# Grease Beside Charge: What Does This Site Ask of a Nanobody?

How does a protein hold a surface that is oily in one spot and charged in the next? The target is a DUF3168 domain-containing protein from Aeromonas. Its site joins a helix carrying Cys13, Ile70, Leu74, Leu77 and Phe78 to a strand edge running through Val81, Ile83 and Asp84. Lys11, Lys73, Arg76 and Lys82 place positive charge among them. A binder must cover the grease, respect the charge and satisfy exposed backbone.

The structures here are modelled, and every effect on binding comes from a computed interface score, not from an experiment.

Target sequence: MIEAAIIKTIKTCYSNAYLGFLPEGTSNGVVVSVLSTRALPLLKRTELRRRDAIINLKIFGASVIEAKDIQHKLMRLFDGVKIDVDARGYRYEMVINVVNANDMFLGTDKFSQLDISVIYYEYPII

Starting nanobody: QVQLQESGGGLVAAGGSLRLSCAASGNTDKIPTMGWYRQAPGKERELVASITLFGETNYADSVKGRFTISRDNAKNTVYLAMASLKPEDTAVYYCAAVSLRGRSFYLSDLDGVAYWGQGTQVTVSS

In silico complex, binder last:
Amino acid sequence: MIEAAIIKTIKTCYSNAYLGFLPEGTSNGVVVSVLSTRALPLLKRTELRRRDAIINLKIFGASVIEAKDIQHKLMRLFDGVKIDVDARGYRYEMVINVVNANDMFLGTDKFSQLDISVIYYEYPII
Amino acid sequence: QVQLQESGGGLVAAGGSLRLSCAASGNTDKIPTMGWYRQAPGKERELVASITLFGETNYADSVKGRFTISRDNAKNTVYLAMASLKPEDTAVYYCAAVSLRGRSFYLSDLDGVAYWGQGTQVTVSS
């Protein structure tokens, strides 16, 4: 699953990356979820499919400044990169672009957000 | 293209201190992790310490409590403060960096290191 590849990519430099929600007892980190996904039709005589995904990153910091600082670093790291990652028995060949950034500092949960576009192929590792 | 330039090596008595510097220049936007390897005569290169863009550090067991890695993001410079030096610390010290472009992004993976410095000699006399 593409979320695992994104989490593994973040974890190369920031250990607090999680799927779907922050674990109990954890107040800081980056939460990864899929907003949308689309697959193109199979290529003729191949089973390889190109996929498009929009991935949401919710960024929780100890302060607004910390959350914004993490957001800015991730924006610069991810925008316009082509990377390959092995995750959960699959190889992912990915092109990543930043497509939206905003913040939610109203209410009880305060976080910054980053949306990334991921165009990728997914291969079983033999 | 990234260039890494080490400085601060030399000869020091056992129990002494040194501070190594590594300045990164060029297109450093996609460098999530930098650190130090060392190679003693007749031995393999080994990871000494690493620091990520987010400030997360890792140390070899043999240097924990004696060495401190730090990073100045504004200068794109990484420092290794070495204290309580022992003759066993005698080695060529190499600055190393990984790139978020392509494959393999862990500094601990020797094959995944994208950039190397020239090396600086540290000699600890008895």
């Amino acid at each position: 699953m593409i979320e695992a590849a994104i989490i593994k990519t973040i974890k190369t430099c920031y250990s607090n990356a999680y799927l779907g929600f922050l674990p109990e007892g954890t107040s800081n980190g980056v939460v990864v979820s899929v907003l949308s996904t689309r697959a193109l039709p199979l290529l003729k005589r191949t089973e390889l499919r190109r996929r498009d995904a929009i991935i949401n990153l919710k960024i929780f910091g100890a302060s607004v400044i910390e959350a914004k600082d993490i957001q800015h670093k991730l924006m610069r790291l991810f925008d316009g990169v082509k990377i390959d990652v092995d995750a959960r028995g699959y190889r992912y060949e990915m092109v990543i672009n930043v497509v939206n950034a905003n913040d939610m500092f109203l209410g009880t949960d305060k976080f910054s957000q980053l949306d990334i576009s991921v165009i990728y192929y997914e291969y079983p590792i033999i | 293209q990234v260039q890494l330039q080490e400085s601060g090596g030399g000869l020091v008595a056992a129990g002494g201190s040194l501070r190594l510097s590594c300045a990164a220049s060029g297109n450093t936007d996609k460098i999530p992790t930098m650190g130090w390897y060392r190679q003693a005569p007749g031995k393999e290169r080994e990871l000494v310490a690493s620091i990520t863009l987010f400030g997360e550090t890792n140390y070899a067991d043999s240097v924990k409590g004696r060495f401190t890695i730090s990073r100045d993001n504004a200068k794109n410079t990484v420092y290794l403060a070495m204290a309580s030096l022992k003759p066993e610390d005698t080695a060529v010290y190499y600055c190393a960096a990984v790139s978020l472009r392509g494959r393999s992004f862990y500094l601990s993976d020797l094959d995944g290191v994208a950039y190397w410095g020239q090396g600086t000699q540290v000699t600890v006399s008895s």

Residues are numbered sequentially along each chain, not by an antibody scheme. Swaps are always in the binder, and each candidate is compared with the running best.

## 1. L100Y + G102R + Y106N

What happens when three CDR3 positions change together? In the starting design, Leu100 lies against target Leu77, Phe78 and Ile83. Gly102 pairs backbone to backbone with target Lys82 and Asp84, and Tyr106 covers target Thr12.

Result: Predicted affinity decreases, and the running best stays as it was. Tyr100 gains hydrogen bonds to target Thr12 and the backbone of Thr9, and binder Arg103 forms a salt bridge with target Glu93. Arg102 and Asn106, however, hold no steady contact. The lost strand pairing probably costs more than the new bonds return, though the three swaps cannot be separated.

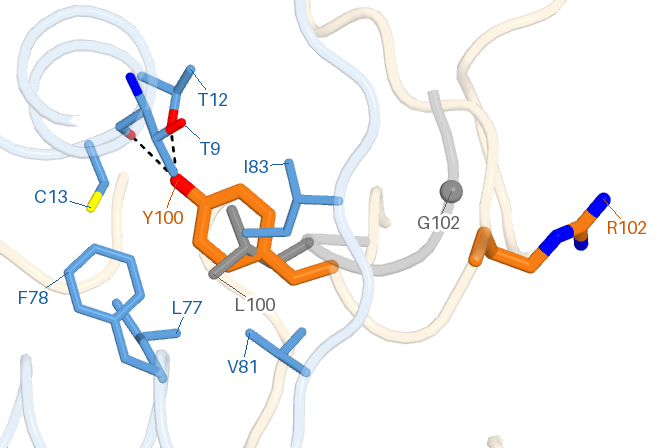
L100Y and G102R near target Thr9, Thr12, Leu77 and Ile83, with the old side chains gray, the new ones orange and the target's residues blue. Only one of the repeated predictions is pictured each time, with dashes for its possible hydrogen bonds; the text counts only contacts that most of the models share.

## 2. F54H + R103M + S104G

Can a smaller, more polar ring replace a phenylalanine? Phe54, in CDR2, nestles among target Cys13, Tyr14, Ile70, Lys73, Leu74 and Leu77. In CDR3, Arg103 lies along target Asp84 and Arg91, while Ser104 has no steady contact.

Result: This candidate is expected to be a much weaker binder, so the running best is unchanged. The model finds no reliable placement, leaving no new contacts to read. Histidine's polarity may suit the oily pocket poorly, but the other two swaps could share the blame.

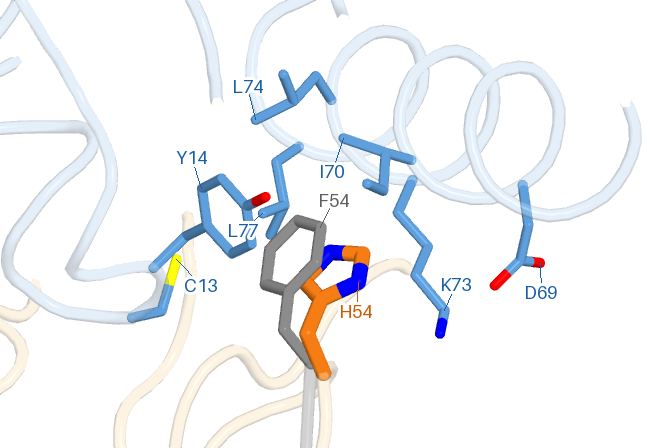
F54H, laid onto the earlier design's pose, beside target Cys13, Ile70, Leu74 and Leu77.

## 3. K30S + L100I + Y106F

How much does a long, charged side chain in CDR1 matter? Lys30 hydrogen-bonds to the backbone of target Arg76, Leu77 and Asp79 and lies over Leu77 and Val81. Leu100 covers target Leu77, Phe78 and Ile83, and Tyr106 rests on target Thr12.

Result: Predicted affinity decreases sharply; the running best stands. Ser30 has no steady contact, Ile100 no longer covers Phe78, and Phe106 still rests on Thr12. Gly102 also loses its backbone bond with target Asp84. Serine is probably too short to do lysine's work, although the effect belongs to the group.

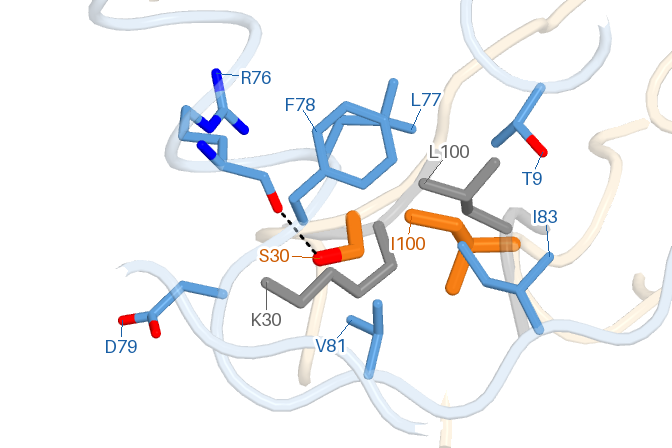
K30S and L100I near target Arg76, Leu77, Phe78, Asp79 and Ile83.

## 4. T52V

What is one hydroxyl worth? Thr52, in CDR2, rests against target Cys13 and hydrogen-bonds to its backbone. Valine has nearly the same shape but no hydroxyl.

Result: The single swap is expected to make a far weaker binder, and the running best remains. No trustworthy pose emerges. Since size barely changes, the missing hydrogen bond is the likely reason.

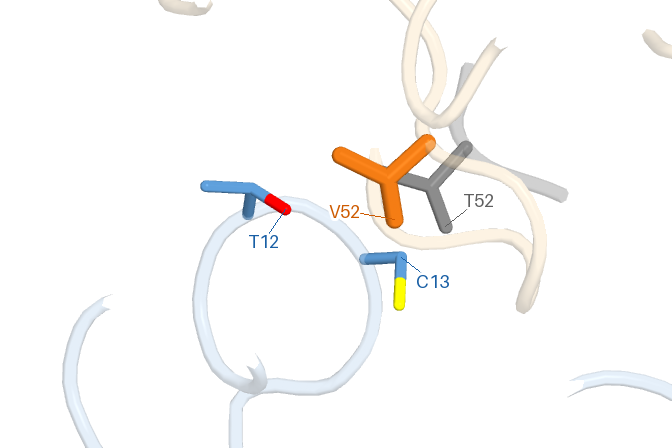
T52V beside target Thr12 and Cys13.

## 5. T33I + E56R + Y106L

Can a basic side chain stand in for an acidic one at the edge of CDR2? Glu56 hydrogen-bonds to the side chain and backbone of target Ser15 and also touches Tyr14. Thr33, in CDR1, only grazes target Thr12 and Cys13, and Tyr106 lies on Thr12.

Result: A large drop in predicted affinity leaves the running best in place. The interface is not modelled reliably, so no replacement contacts can be named. Losing Glu56's bonds to Ser15 may contribute, but the trial does not isolate it.

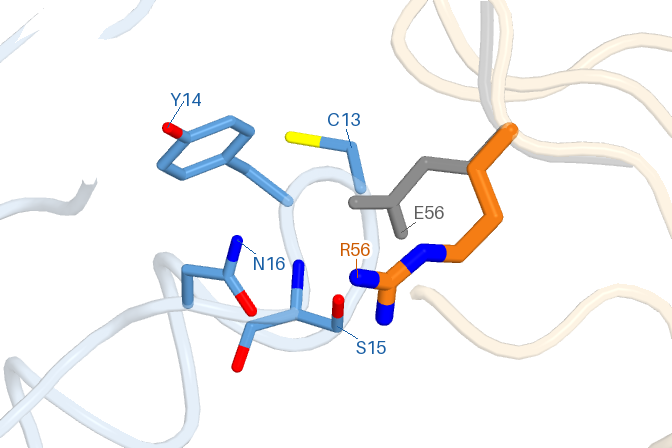
E56R, laid onto the earlier design's pose, near target Cys13, Tyr14, Ser15 and Asn16.

## 6. P32T + L53V + G55D

What if CDR1 and CDR2 are adjusted together? Pro32 touches target Cys13. Leu53 makes a backbone hydrogen bond to target Lys73 and covers Lys73 and Leu77 with its side chain. Gly55 has no steady contact.

Result: Predicted affinity increases, so Thr32, Val53 and Asp55 carry forward in the new running best. Thr32 reaches Leu77 as well as Cys13, and Val53 keeps the backbone bond but loses its side-chain packing. Asp55 makes no steady contact, while Leu100 now also meets target Thr9. The broader reach of Thr32 may help, but credit cannot be divided among the three.

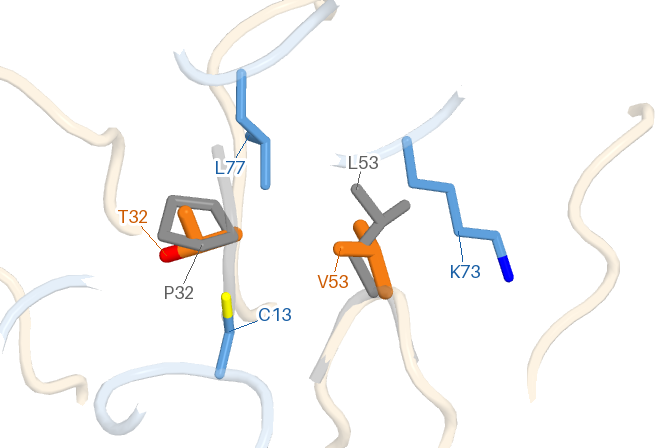
P32T and L53V around target Cys13, Lys73 and Leu77.

## 7. L100Q

Will a polar side chain of similar length serve at position 100? Leu100 now covers target Thr9, Leu77, Phe78 and Ile83.

Result: This candidate is expected to be a far weaker binder, and the running best holds. Gln100 only grazes its neighbors, and Lys30 loses its packing against target Leu77. A polar amide probably pays poorly for burial against this greasy patch.

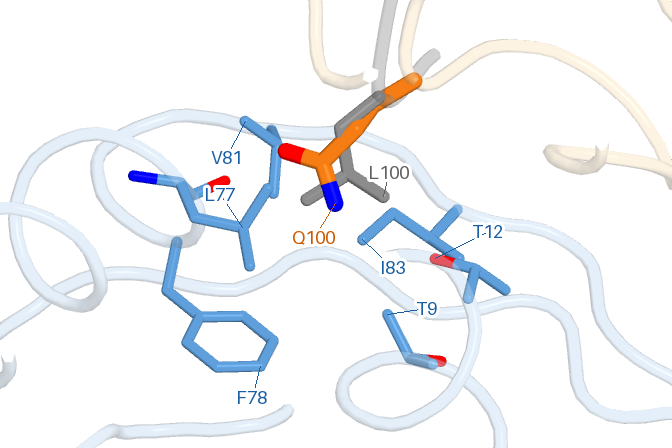
L100Q near target Thr9, Leu77, Phe78, Val81 and Ile83.

## 8. F54I + E56F + F105R

Does position 54 need an aromatic ring, or simply grease? Phe54 sits among target Cys13, Tyr14, Ile70, Lys73 and Leu74. Glu56 bonds to Ser15, and Phe105, in CDR3, lies against target Thr12, Ile83 and Val85.

Result: Predicted affinity falls steeply; the running best is retained. The model offers no dependable arrangement. Isoleucine lacks the flat ring and phenylalanine cannot replace Glu56's hydrogen bonds, so either could matter, as could Arg105.

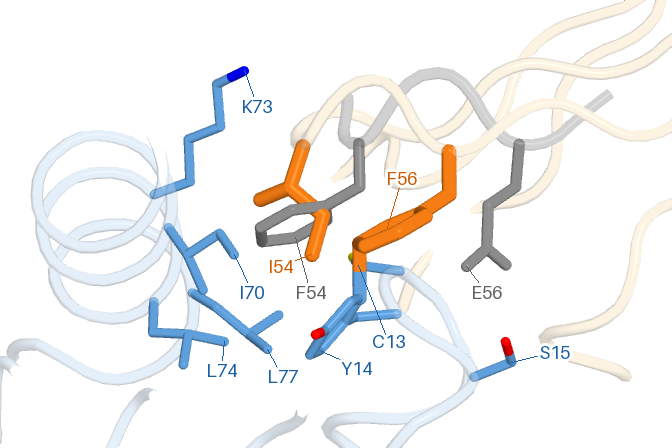
F54I and E56F near target Cys13, Tyr14, Ser15, Ile70 and Leu74.

## 9. F105S

Is a large aromatic useful at position 105? Phe105 touches target Thr12, Ile83 and Val85, and here it is swapped alone for a small polar residue.

Result: The candidate is expected to be a stronger binder, and Ser105 joins the running best. Ser105 merely grazes Thr12, but its neighbors gain: Ser104 pairs through its backbone with target Asp84 and meets Val85, and Tyr106 reaches Lys11. Arg103 does lose its packing on target Arg91. A smaller residue may let the loop sit better.

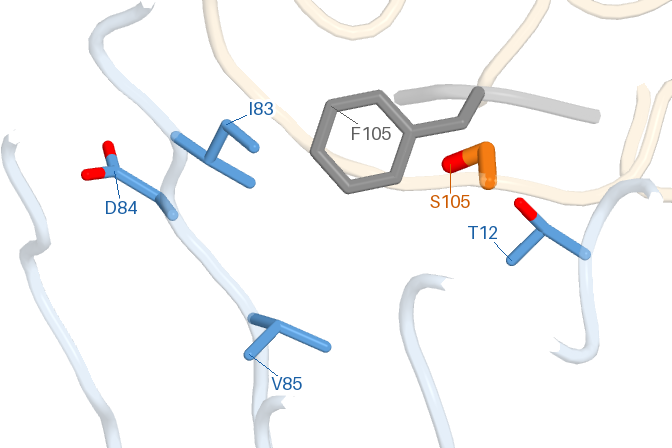
F105S near target Thr12, Ile83, Asp84 and Val85.

## 10. T33G + R101E + S104P

What does reversing a charge beside target Lys82 do? Arg101, in CDR3, lightly touches Val81 and Lys82. Thr33 grazes Thr12 and Cys13, and Ser104 holds its backbone bond with Asp84 and its contact with Val85.

Result: Predicted affinity increases again, so Gly33, Glu101 and Pro104 enter the running best. Glu101 lies on Val81 and hydrogen-bonds to the backbone of Lys82. Pro104 gives up Ser104's backbone bond but covers Thr12 and Ile83, while Gly33 has no steady contact. An acid probably suits the neighborhood of Lys82 better than a base, though the gain belongs to all three swaps.

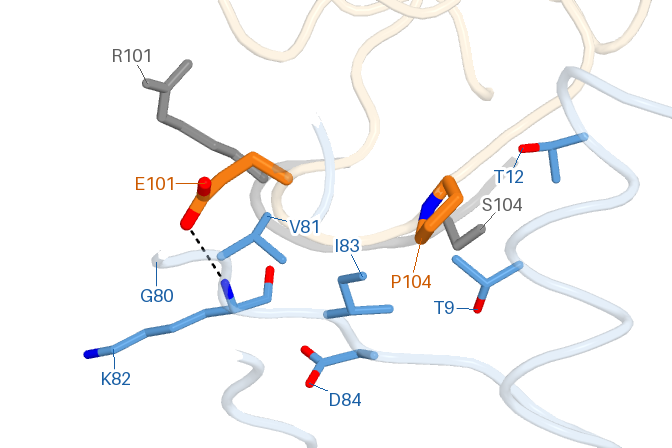
R101E and S104P near target Thr12, Val81, Lys82, Ile83 and Asp84.

## 11. D29L + I31V + T52I

Can extra grease at position 52 replace a hydrogen bond? Thr52 bonds to the backbone of target Cys13 and rests against that residue. In CDR1, Asp29 grazes Arg76 and Leu77, and Ile31 grazes Leu77.

Result: A much weaker binder is expected, and the running best does not move. Ile52 still covers Cys13 but loses the bond, while Leu29 and Val31 touch what their predecessors touched. Phe54 also loses Leu77, and Glu56 loses Tyr14. Isoleucine's lack of a hydrogen-bonding group is a plausible cause, in line with T52V.

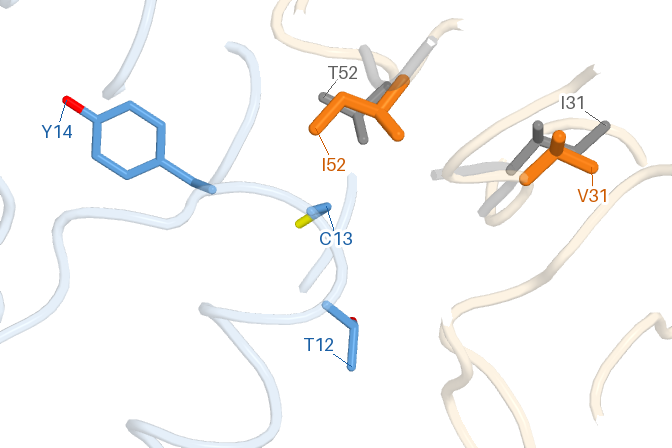
I31V and T52I near target Thr12, Cys13 and Tyr14.

## 12. T32D

Would an acid be welcome at position 32, given the basic residues nearby? Thr32 touches target Cys13 and Leu77.

Result: Predicted affinity drops by a large margin, and Thr32 stays in the running best. The modelled pose is unreliable, so any new contacts are unknown. A full negative charge probably sits badly against Cys13 and Leu77.

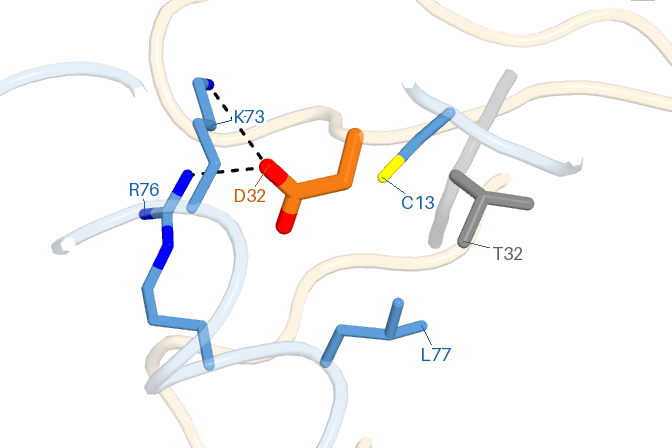
T32D near target Cys13, Lys73, Arg76 and Leu77.

## 13. D29G + F54S + D55T

What if the ring at position 54 shrinks to a hydroxyl? Phe54 fills the space among target Cys13, Tyr14, Ile70, Lys73, Leu74 and Leu77. Asp29 grazes Arg76 and Leu77, and Asp55 grazes Lys73.

Result: The candidate is expected to bind far more weakly, leaving the running best intact. No firm pose is found. Serine is too small and polar to cover that oily surface, a likely factor, though two acids also disappear.

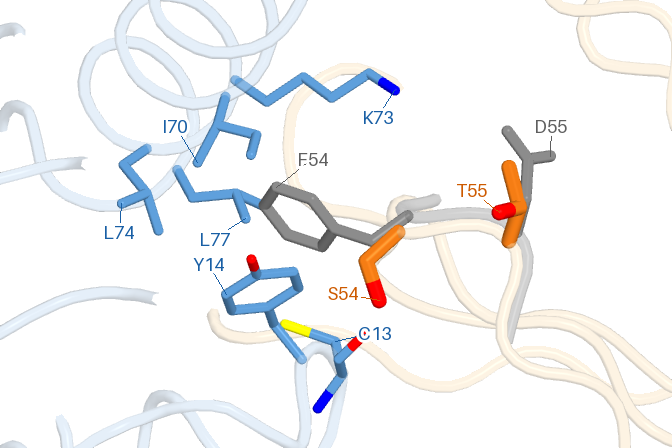
F54S and D55T, laid onto the earlier design's pose, near target Cys13, Ile70, Lys73 and Leu77.

## 14. E56K + G102N + S105N

Can position 56 carry a positive charge if the strand pairing is kept? Glu56 bonds to Ser15 and touches Tyr14. Gly102 pairs with Lys82 and Asp84 through its backbone, and Ser105 grazes Thr12.

Result: Predicted affinity decreases greatly, and the running best survives. Asn102 keeps both backbone pairings and Asn105 still grazes Thr12, but Lys56 only brushes Ser15. Glu101 also loses its bond to the backbone of Lys82. The loss of Glu56's bonds is the clearest suspect, not a proven cause.

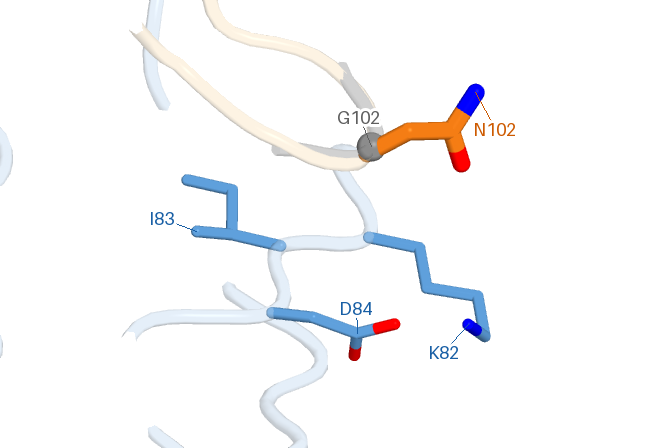
G102N near target Lys82, Ile83 and Asp84.

## 15. I31V + R103K + S105F

Is one positive side chain as good as another at position 103? Arg103 forms a salt bridge with target Asp86, despite sitting near the positive Arg91. Ile31 grazes Leu77, and Ser105 grazes Thr12.

Result: A weaker binder is expected, so the running best stays put. Lys103 lies against Asp84 but loses the salt bridge. Val31 and Phe105 only graze their old partners, while Glu101 and Tyr106 lose their bonds to the backbones of Lys82 and Lys11. Those losses fit the decline, but no single swap can be blamed.

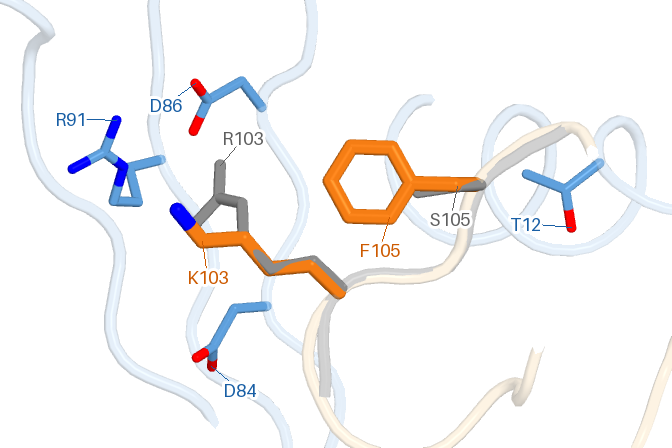
R103K and S105F near target Thr12, Asp84, Asp86 and Arg91.

## 16. F54H + R103I + Y106R

Does histidine fare differently at position 54 in this improved background? Phe54 occupies its pocket around Leu74 and Leu77, Arg103 bridges to Asp86, and Tyr106 touches Lys11 and Thr12 while bonding to Lys11's backbone.

Result: Predicted affinity decreases sharply, and the running best is kept. Again there is no reliable pose. The swaps remove an oily ring, a salt bridge and a tyrosine, and place Arg106 where Lys11 was touched, so several causes are possible.

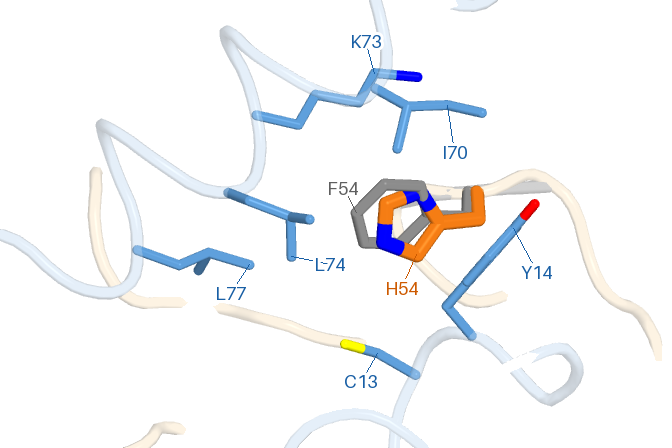
F54H, laid onto the earlier design's pose, near target Cys13, Ile70, Leu74 and Leu77.

## What does this target want from a binder?

The overall best is the candidate from trial 10, expected to be a far stronger binder than the starting design.

Final design: QVQLQESGGGLVAAGGSLRLSCAASGNTDKITGMGWYRQAPGKERELVASITVFDETNYADSVKGRFTISRDNAKNTVYLAMASLKPEDTAVYYCAAVSLEGRPSYLSDLDGVAYWGQGTQVTVSS

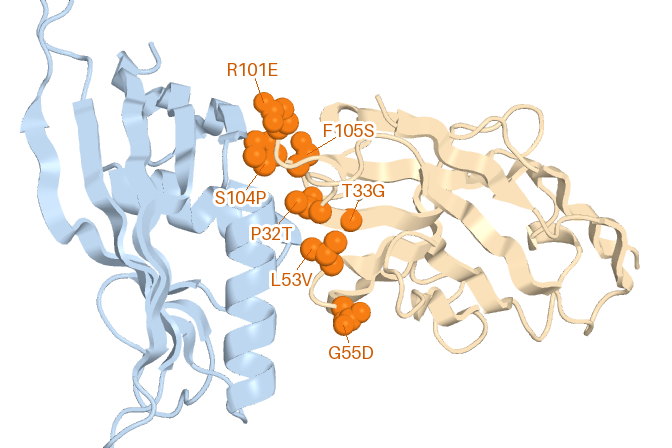
The whole final complex, with the target pale blue, the binder pale orange and the side chains that differ from the start shown as orange spheres.

The predictions favor grease at two anchors. Phe54 fills the pocket around Ile70, Leu74 and Leu77; histidine, isoleucine and serine all accompany large losses, though always alongside other swaps. Leu100 covers Leu77, Phe78 and Ile83, and glutamine alone is enough to undo it.

Hydrogen bonds matter beside that grease. Thr52 should keep its hydroxyl for the backbone of Cys13, as the valine swap shows by itself. Glu56 serves Ser15, and arginine, phenylalanine and lysine all appear in much weaker candidates. Lys30 reaches the backbone beyond the helix, where serine finds nothing steady.

At position 32, a small, uncharged threonine is favored over an acid. In CDR3, the predictions favor keeping residue 102's backbone pairing with Lys82 and Asp84, an acid at 101, arginine at 103 and tyrosine at 106, but the evidence for each comes from grouped swaps. Position 105 is clearer: small serine beats bulky phenylalanine when swapped alone.

What should be avoided? Polar replacements in the oily pockets, loss of the hydroxyl at 52, and bulk at 105 simply because grease lies nearby.